# Swaps in a minibinder against Lactococcus Asp3

The target was accessory secretory protein Asp3 from Lactococcus, possibly a single domain of it.

Target sequence: MNFEVKWTPEMMEYYKHGSTVEHLEGKQVVFFKNNMLSPGATLAKWISNPNYQGGRGFMQLPLLEKGKRYQVKLQAKASPKPEPLLKITFYNRVEEVIGIQIISKGKGHFTYPMRAYAYAIELLNHGIQELFFQSIVIASDSR

Starting binder sequence: SLKRELTERLRRAAYNPYIRGDLVGQFVEMIEDEDDDAEIRRLAQAFLVLAAEPNAAGEARRRAA

Folding the sequences together gives this model.
């Protein structure tokens, strides 16, 4: 499996206060600028909530198999360095957090927990002012 | 040293039952692998923000049964 997570114009969960967001190159690249964010603030968030994704015909995040390991890669360029952190949060059926995986330097791995019902991916500010975002790639690690 | 000071402070945070131990461990590893003091400070600051979030501070660490 290979899925590209996109920042679409319809996306509602990004940091808006003092931010500039422009969709470039036919909406293939998102330019985000904010000079006032502190480290750790969420730039953008994607949610896998099955109740909301199924009703729109558009999927922000792919469906993942419990207990499987995945590779994740941020395809983006930041200025000034470093790139944003990725925060992957796993939830059970009652929306309690059962795990968090942080990915630094733009790529890493995670295992989808056996008890996970949903997950979210956040871009965390890590000292950037500008970001050219293309995608977050999620791929099966078994191949 | 800055690295040693910050990793010790993060490890002490692992005794707080409202801070996720897996979050602490991951940030300690990232800081220990980093040589740039500015990056180390940014990582430590990101940890403080994440540890203060209500959903991230839930049942992240439990005492031994």
């Amino acid at each position: 499996m290979n899925f590209e997570v996109k920042w679409t114009p319809e996306m509602m969960e990004y940091y808006k206060h003092g931010s500039t967001v422009e969709h470039l190159e036919g909406k293939q690249v998102v330019f985000f600028k904010n000079n006032m964010l502190s480290p750790g603030a969420t730039l953008a968030k994607w949610i896998s909530n099955p109740n909301y994704q199924g009703g729109r015909g558009f999927m922000q995040l792919p469906l993942l198999e419990k207990g499987k390991r995945y590779q994740v890669k941020l395809q983006a360029k930041a200025s000034p360095k470093p790139e944003p952190l990725l925060k992957i949060t796993f939830y059970n059926r009652v929306e309690e957090v059962i795990g968090i995986q942080i990915i630094s330097k733009g790529k890493g791995h995670f295992t989808y927990p056996m008890r996970a019902y949903a997950y979210a991916i956040e871009l965390l500010n890590h000292g950037i002012q500008e970001l050219f975002f293309q995608s977050i790639v999620i791929a099966s690690d078994s191949r | 040293s800055l690295k040693r000071e910050l990793t010790e402070r993060l490890r002490r945070a692992a005794y707080n039952p409202y801070i996720r131990g897996d979050l602490v461990g991951q940030f300690v590893e990232m800081i220990e692998d980093e040589d740039d003091d500015a990056e180390i400070r940014r990582l430590a600051q990101a940890f403080l923000v994440l540890a203060a979030e209500p959903n991230a501070a839930g049942e992240a660490r439990r005492r031994a049964a």

All structures and binding effects described here were computed rather than measured, so however plausible, they remain predictions.

## Design 1: Q45M/A46E/L50F

The binder bearing Q45M/A46E/L50F was predicted to hold the target far more weakly than the baseline, the best design so far, which here was the starting sequence. In the baseline's third helix, Gln45 rested on the target's Pro39, Ala46 grazed its Pro39, Gly40 and Leu85, and Leu50 lay against its Leu124. The variant could not be placed reliably on the target, so its contacts were unknown. A charge facing nonpolar surface or an oversized aromatic ring might have been responsible. The swaps were dropped.

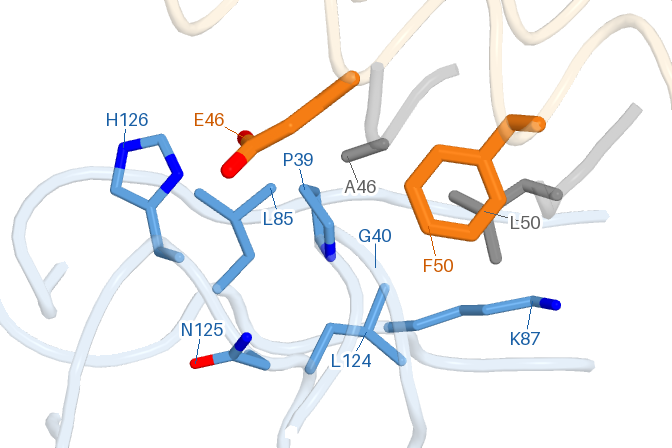
L50F and A46E near the target's Pro39, Gly40, Leu85 and Leu124, with old side chains in gray, new ones in orange and target residues in blue. Dashes in these pictures mark polar contacts in a single prediction; a bond that most other predictions lack is treated as absent in the text.

## Design 2: L23F/F27N/R42Y

The predicted effect of L23F/F27N/R42Y on binding was strongly unfavorable. In the baseline's second helix, Leu23 and Phe27 both touched the target's Ile102, and Phe27 also reached its Leu85. Arg42, in the third helix, lay against the target's Pro82 and His126. Again, no trustworthy binding arrangement emerged. Putting polar asparagine where a ring had covered nonpolar side chains was a plausible cost, though the three swaps could not be separated. None was kept.

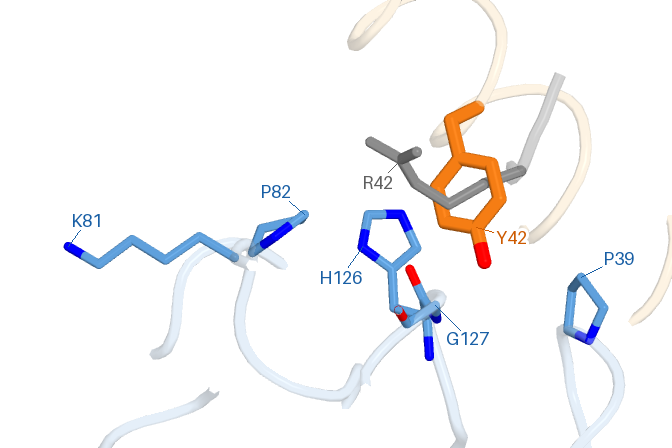
R42Y beside the target's Pro39, Pro82 and His126.

## Design 3: A46I

With A46I in place, the baseline was far outperformed in predicted binding. The small methyl group of Ala46 had only brushed the target's Pro39, Gly40 and Leu85, whereas isoleucine packed against all three and against His126. The larger nonpolar side chain probably filled space left empty between the target's loops and strand. Nearby, the binder's Arg42 shifted from the target's Pro82 to Pro39, and its Phe27 left the target's Leu85. A46I entered the baseline.

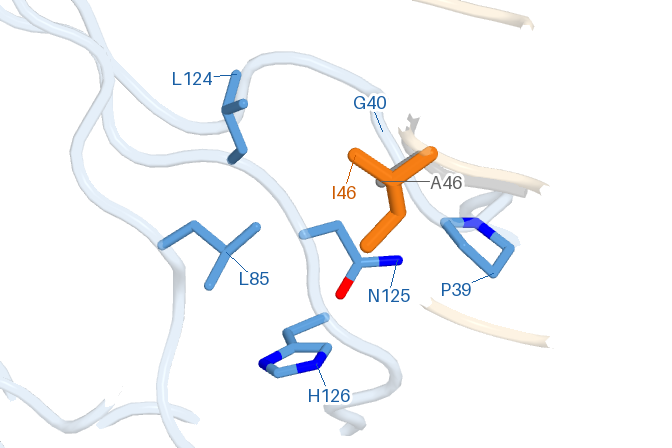
A46I among the target's Pro39, Gly40, Leu85 and His126.

## Design 4: P54Q

The P54Q mutant was classified as strongly affinity-enhancing in the predictions. Pro54, in the third helix, had made no lasting target contact, and glutamine only skimmed the target's Ile100. Elsewhere, the binder's Arg20 gained hydrogen bonds to the backbone of the target's Val97 and Ile98, while its Glu34 lost a salt bridge to the target's Lys105. Proline lacks the amide hydrogen needed for helical hydrogen bonding, so removing it may have let the helix and the whole binder settle better. P54Q was carried forward.

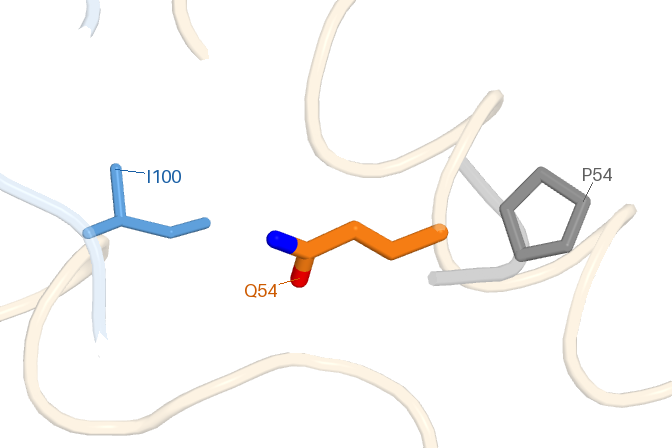
P54Q near the target's Ile100.

## Design 5: V49R

Computed binding strength for the V49R variant seemed level with the baseline. Val49, in the third helix, had rested on the target's Gly40. Arginine kept that contact and extended to the neighboring Ala41, but formed no salt bridge. The position probably lay near the rim, where a long charged side chain could reach water at little cost or benefit. Valine was retained.

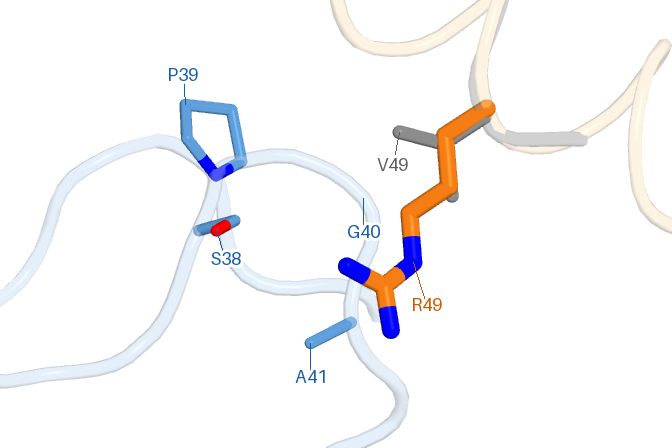
V49R beside the target's Gly40 and Ala41.

## Design 6: R20P/L23F/E39D

R20P/L23F/E39D was predicted to impair binding severely. The binder's Arg20 had hydrogen-bonded to the backbone of the target's Val97 and Ile98, but proline kept only a contact with Ile100 and may also have strained the second helix. The binder's Phe23 added the target's Ile100 to the Ile102 contact that leucine had made. The binder's Asp39 touched the target's Pro82 and still bonded to His126, now through backbone. Proline was a reasonable suspect, though it was not isolated, and all three swaps were discarded.

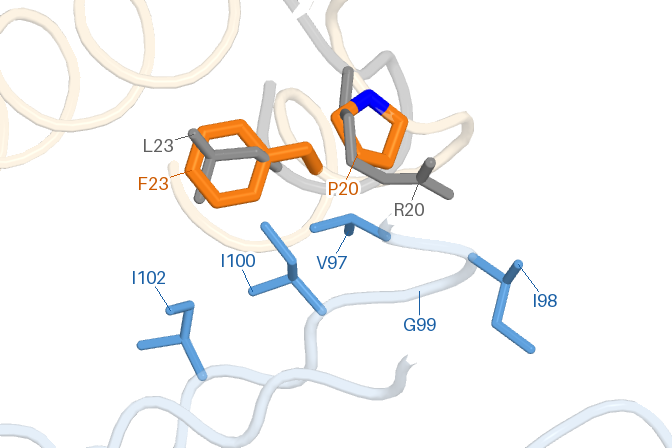
R20P and L23F along the target's Val97, Ile98, Ile100 and Ile102.

## Design 7: L48M

The binder bearing L48M was expected to stick to the target about as well as the baseline. Neither leucine nor methionine at this third-helix position made a steady target contact. Exchanging similarly sized nonpolar residues outside the interface presumably changed little that the target could sense. Leu48 stayed.

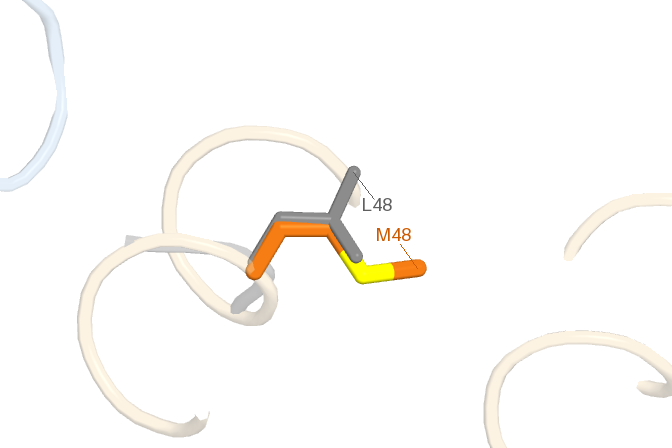
L48M, with no target residue close enough to be drawn.

## Design 8: Y18F

For Y18F, the computed effect on binding was neutral. The swap removed a hydroxyl group from a ring in the second helix, and neither tyrosine nor phenylalanine engaged the target consistently in this background. The hydroxyl apparently contributed nothing to the interface. The baseline was unchanged.

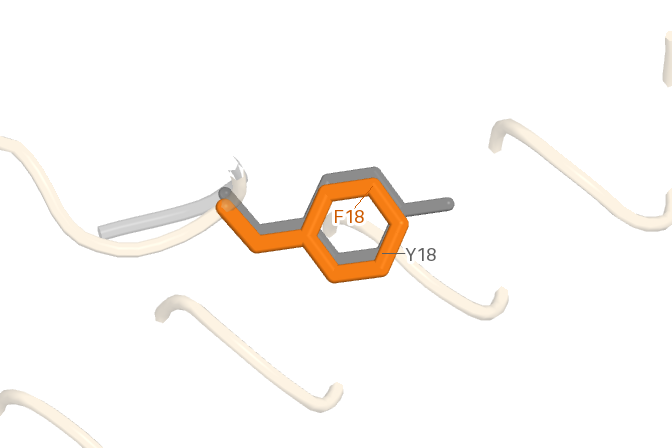
Y18F, with no target residue near enough to appear.

## Design 9: I46D

Once I46D was made, the baseline was by far the better predicted binder. Aspartate still touched the target's Gly40 and Leu85, and it formed hydrogen bonds to the Gly40 backbone and His126, but it lost isoleucine's packing on Pro39. The new bonds probably could not repay the cost of stripping water from a carboxylate in a largely nonpolar site. That reading also fitted the gain from alanine to isoleucine and the poor prediction for Design 1, which included Glu46. Ile46 remained.

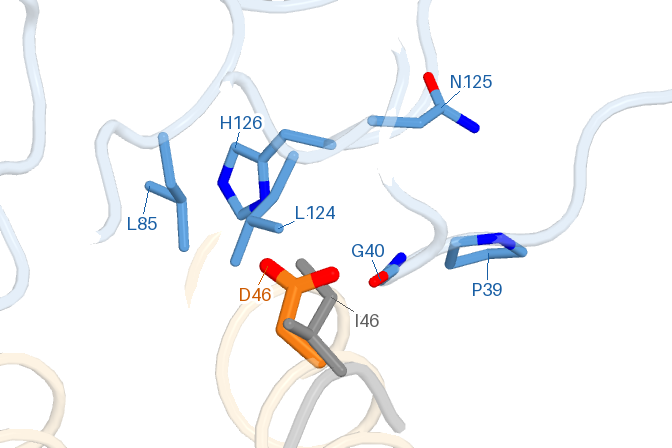
I46D among the target's Pro39, Gly40, Leu85 and His126.

## Design 10: Y18F/D22I/L50I

The predictions classed the Y18F/D22I/L50I mutant as affinity-enhancing. The binder's Phe18 now lay against the target's Ile98. In the same helix, Ile22 traded aspartate's hydrogen bond to the backbone of the target's Ile100 for packing on that residue. The binder's Ile50 kept leucine's contacts with the target's Lys87 and Leu124 and added Ile102, which the binder's Phe47 also reached.

The binder's Arg20 lost its backbone hydrogen bonds to the target, so broader nonpolar coverage of the isoleucine-rich strand seemed to outweigh several polar links. No single swap could be credited, although Y18F alone had been neutral. All three joined the baseline.

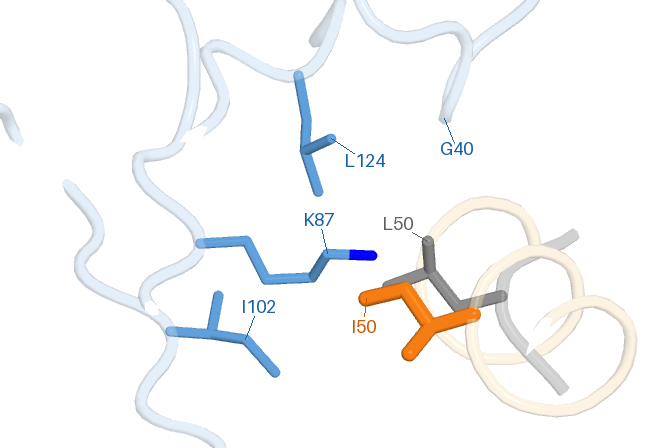
L50I near the target's Lys87, Ile102 and Leu124.

## Design 11: I22A/F47Q/V49P

Predicted binding strength for the I22A/F47Q/V49P variant was far lower than for the baseline. The binder's Ile22, Phe47 and Val49 had touched the target's Ile100, Ile102 and Gly40, respectively, and none of their replacements held a contact. The binder's Phe18 also left the target's Ile98, and its Ile50 left Ile102 and Leu124. Lost nonpolar surface and a proline within the third helix could each have contributed. The design was set aside.

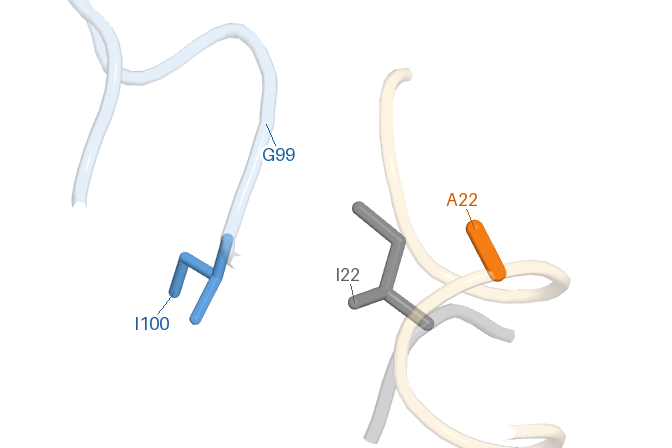
I22A beside the target's Gly99 and Ile100.

## Design 12: Q26K

According to the model, Q26K probably impaired binding. Gln26, in the second helix, had hydrogen-bonded to the backbone of both Ile100 and Ile102 on the target while resting against Gln101. Lysine bonded to and packed against Ile102 only, and the binder's Met30 and Ile50 lost their contacts with that residue. A glutamine amide can both donate and accept hydrogen bonds, which suits an exposed strand edge, whereas lysine can only donate. That difference likely explained the loss, and Gln26 was kept.

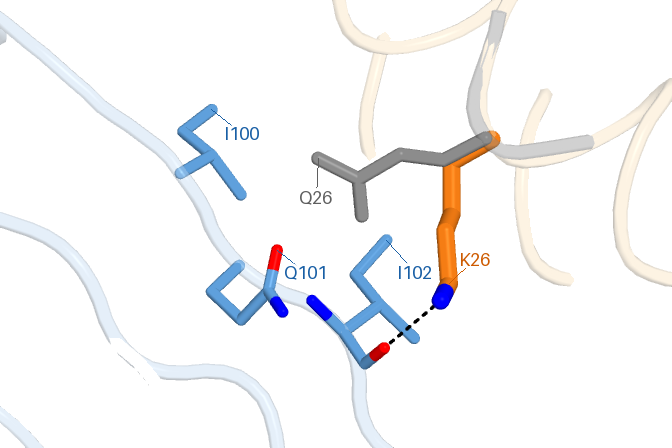
Q26K along the target's Ile100, Gln101 and Ile102.

## Design 13: I22V/M30D/E39N

The binder bearing I22V/M30D/E39N was predicted to bind far worse than the baseline. Its Val22 preserved the contact with the target's Ile100. Met30, in the second helix, had packed against the target's Ile102 and Ser104, but aspartate offered only a hydrogen bond to Ser104. The binder's Asn39 lost the hydrogen bond that glutamate had made to the target's His126. The changes at 30 and 39 looked more damaging than the one at 22, though none was tested alone. None was adopted.

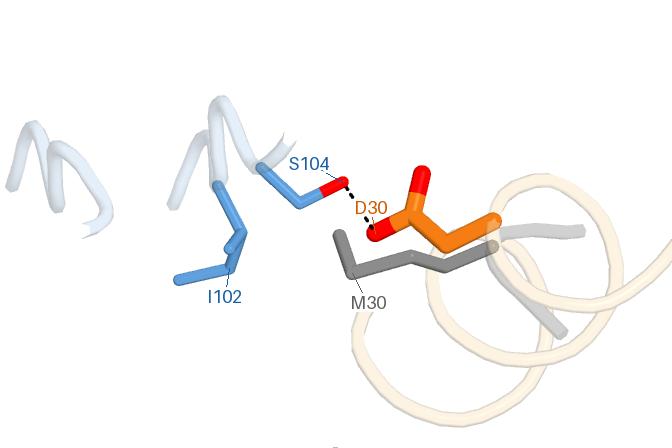
M30D beside the target's Ile102 and Ser104.

## Design 14: R4A

R4A had a neutral effect on predicted binding. Arg4 sat in the first helix without any steady target contact, and alanine made none either. Alanine suits helices, and the lost charge was apparently too remote from the interface to matter. The baseline kept Arg4.

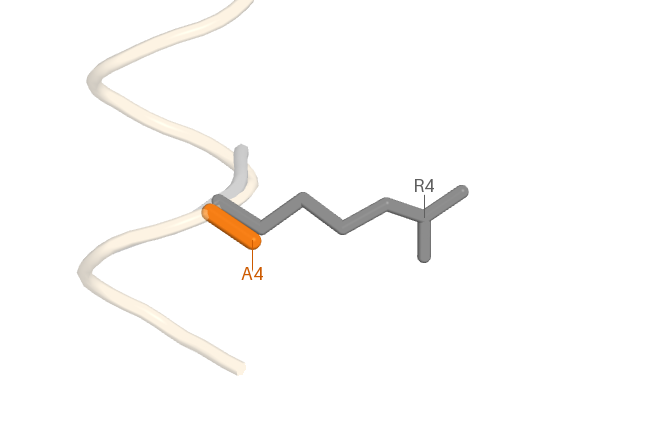
R4A, with no target residue within drawing range.

## Design 15: E53D

With E53D, the baseline was roughly matched as a predicted binder. Glu53, in the third helix, had formed a salt bridge with the target's Lys87, which the shorter aspartate did not maintain. The bridge therefore seemed dispensable, perhaps because water competes well for exposed charges. The swap was not taken up.

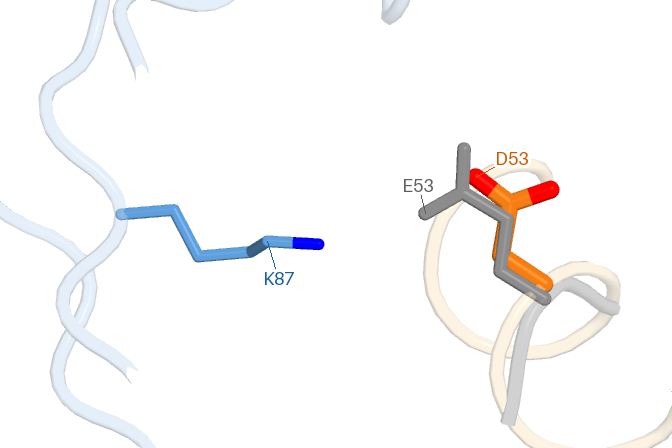
E53D near the target's Lys87.

## Design 16: F18E/I19K/I50L

The F18E/I19K/I50L mutant was rated strongly affinity-reducing in the predictions. The binder's Glu18 lost the ring's contact with the target's Ile98, and its Lys19 lost isoleucine's faint touch on Val97 and Ile100. The binder's Leu50 kept only the target's Leu124, giving up Lys87 and Ile102. The binder's Ile22 and Phe47 also came away from the target. Since leucine at 50 had served in earlier baselines, two new charges beside the nonpolar strand were the likelier cause, though this was not isolated. The swaps were dropped.

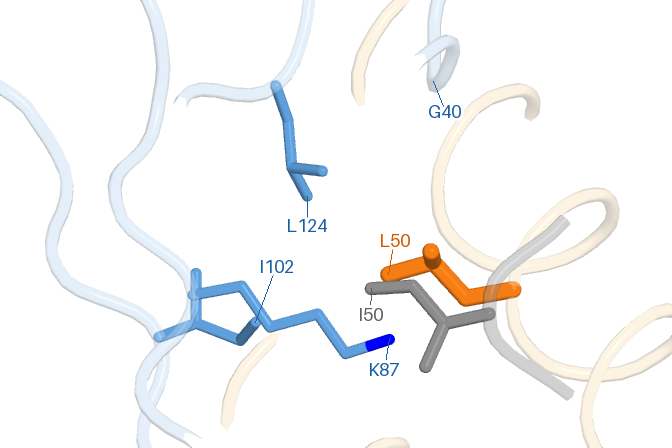
I50L near the target's Lys87, Ile102 and Leu124.

## Design 17: R42L

Modelled binding strength for the R42L variant appeared level with the baseline. Leucine packed against the target's Pro39 and His126, just as arginine had. This suggested that the binder's position 42 contributed through the hydrocarbon part of its side chain and did not need a positive charge. Arg42 was left in place.

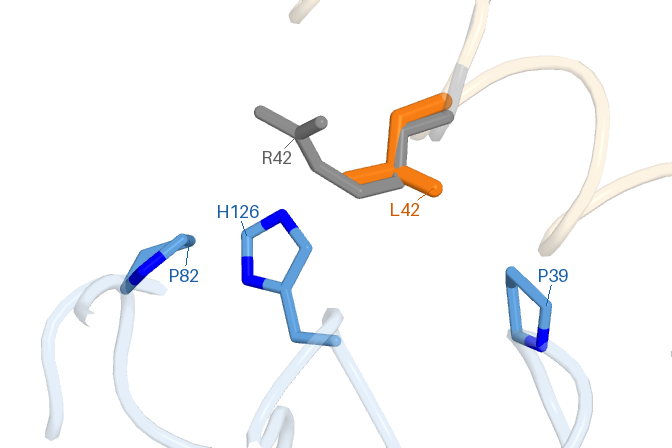
R42L beside the target's Pro39, Pro82 and His126.

## Design 18: I50V

I50V probably made no difference to binding, as computed. Valine, one carbon smaller, kept the contact with the target's Lys87 but no longer reached Ile102 or Leu124. The lost contacts did not explain the unchanged outcome, and they cautioned against crediting Ile50's extra reach for the gain in Design 10. Ile50 stayed.

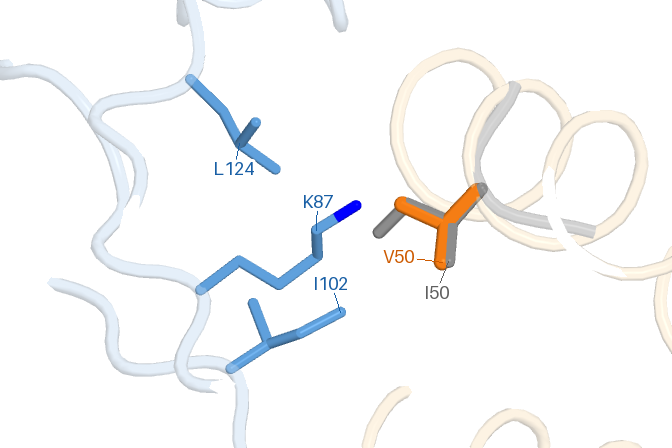
I50V near the target's Lys87, Ile102 and Leu124.

## Design 19: I22P

The binder bearing I22P was predicted to grip the target far less well than the baseline. Proline lost the contact with the target's Ile100. The binder's Phe18 came off the target's Ile98, and its Phe47 and Ile50 came off Ile102, although its Arg20 regained a backbone hydrogen bond to Ile98. Such scattered changes suggested that proline distorted the second helix and shifted the binder's seating. The swap was discarded.

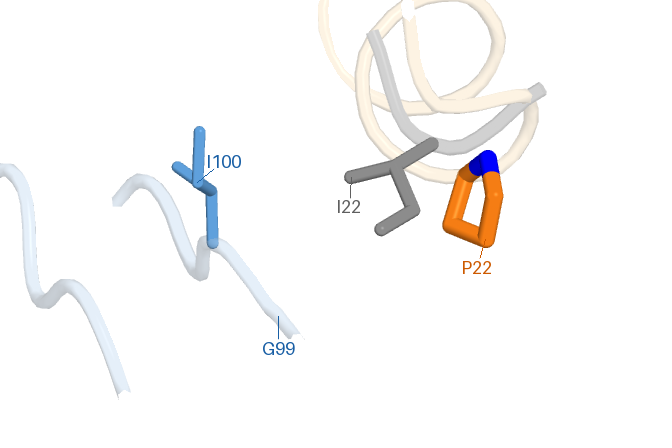
I22P beside the target's Gly99 and Ile100.

## The final binder and what the target favored

The best design overall was Design 10, which carried Y18F/D22I/A46I/L50I/P54Q. It had a confidently modelled interface and was predicted to bind far better than the starting sequence.

Final binder sequence: SLKRELTERLRRAAYNPFIRGILVGQFVEMIEDEDDDAEIRRLAQIFLVIAAEQNAAGEARRRAA

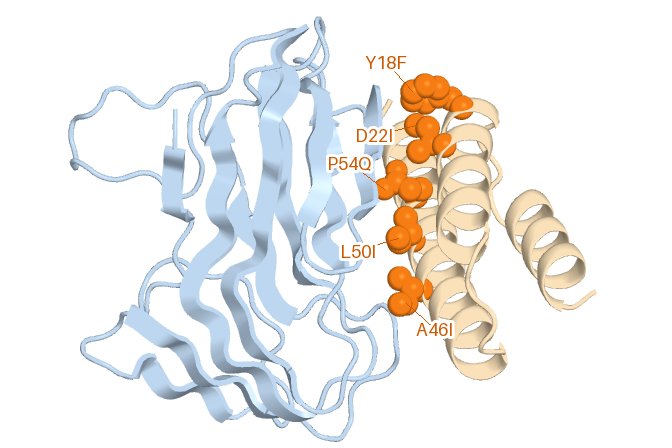
The whole final complex, with the target in pale blue, the binder in pale orange and side chains that differ from the start as orange spheres.

The predictions favored two intact helices presenting mostly nonpolar side chains. The clearest preference was at binder position 46, where isoleucine fitted among the target's Pro39, Gly40, Leu85 and His126 far better than small alanine or charged aspartate. The target's Ile98, Ile100 and Ile102 were covered by the binder's Phe18, Ile22, Met30, Phe47 and Ile50, although evidence for these came mostly from combined swaps. At position 50, valine served as well as isoleucine.

Among the binder's polar residues, Gln26 was best supported, with its amide bonded to the target's strand backbone. The binder's Glu39 bonded to the target's His126, and its Arg61 to the backbone of Val94 and Glu95 and the side chain of Glu96, but neither was tested alone. The salt bridge from binder position 53 appeared optional, and positions 42 and 49 accepted either arginine or an aliphatic residue.

The predictions argued against placing charges on the nonpolar surface, especially at binder position 46 and possibly at 18, 19 and 30. They also disfavored proline in the binding helices: adding one at 22 brought a large predicted loss, and replacing the one at 54 with glutamine brought a large predicted gain.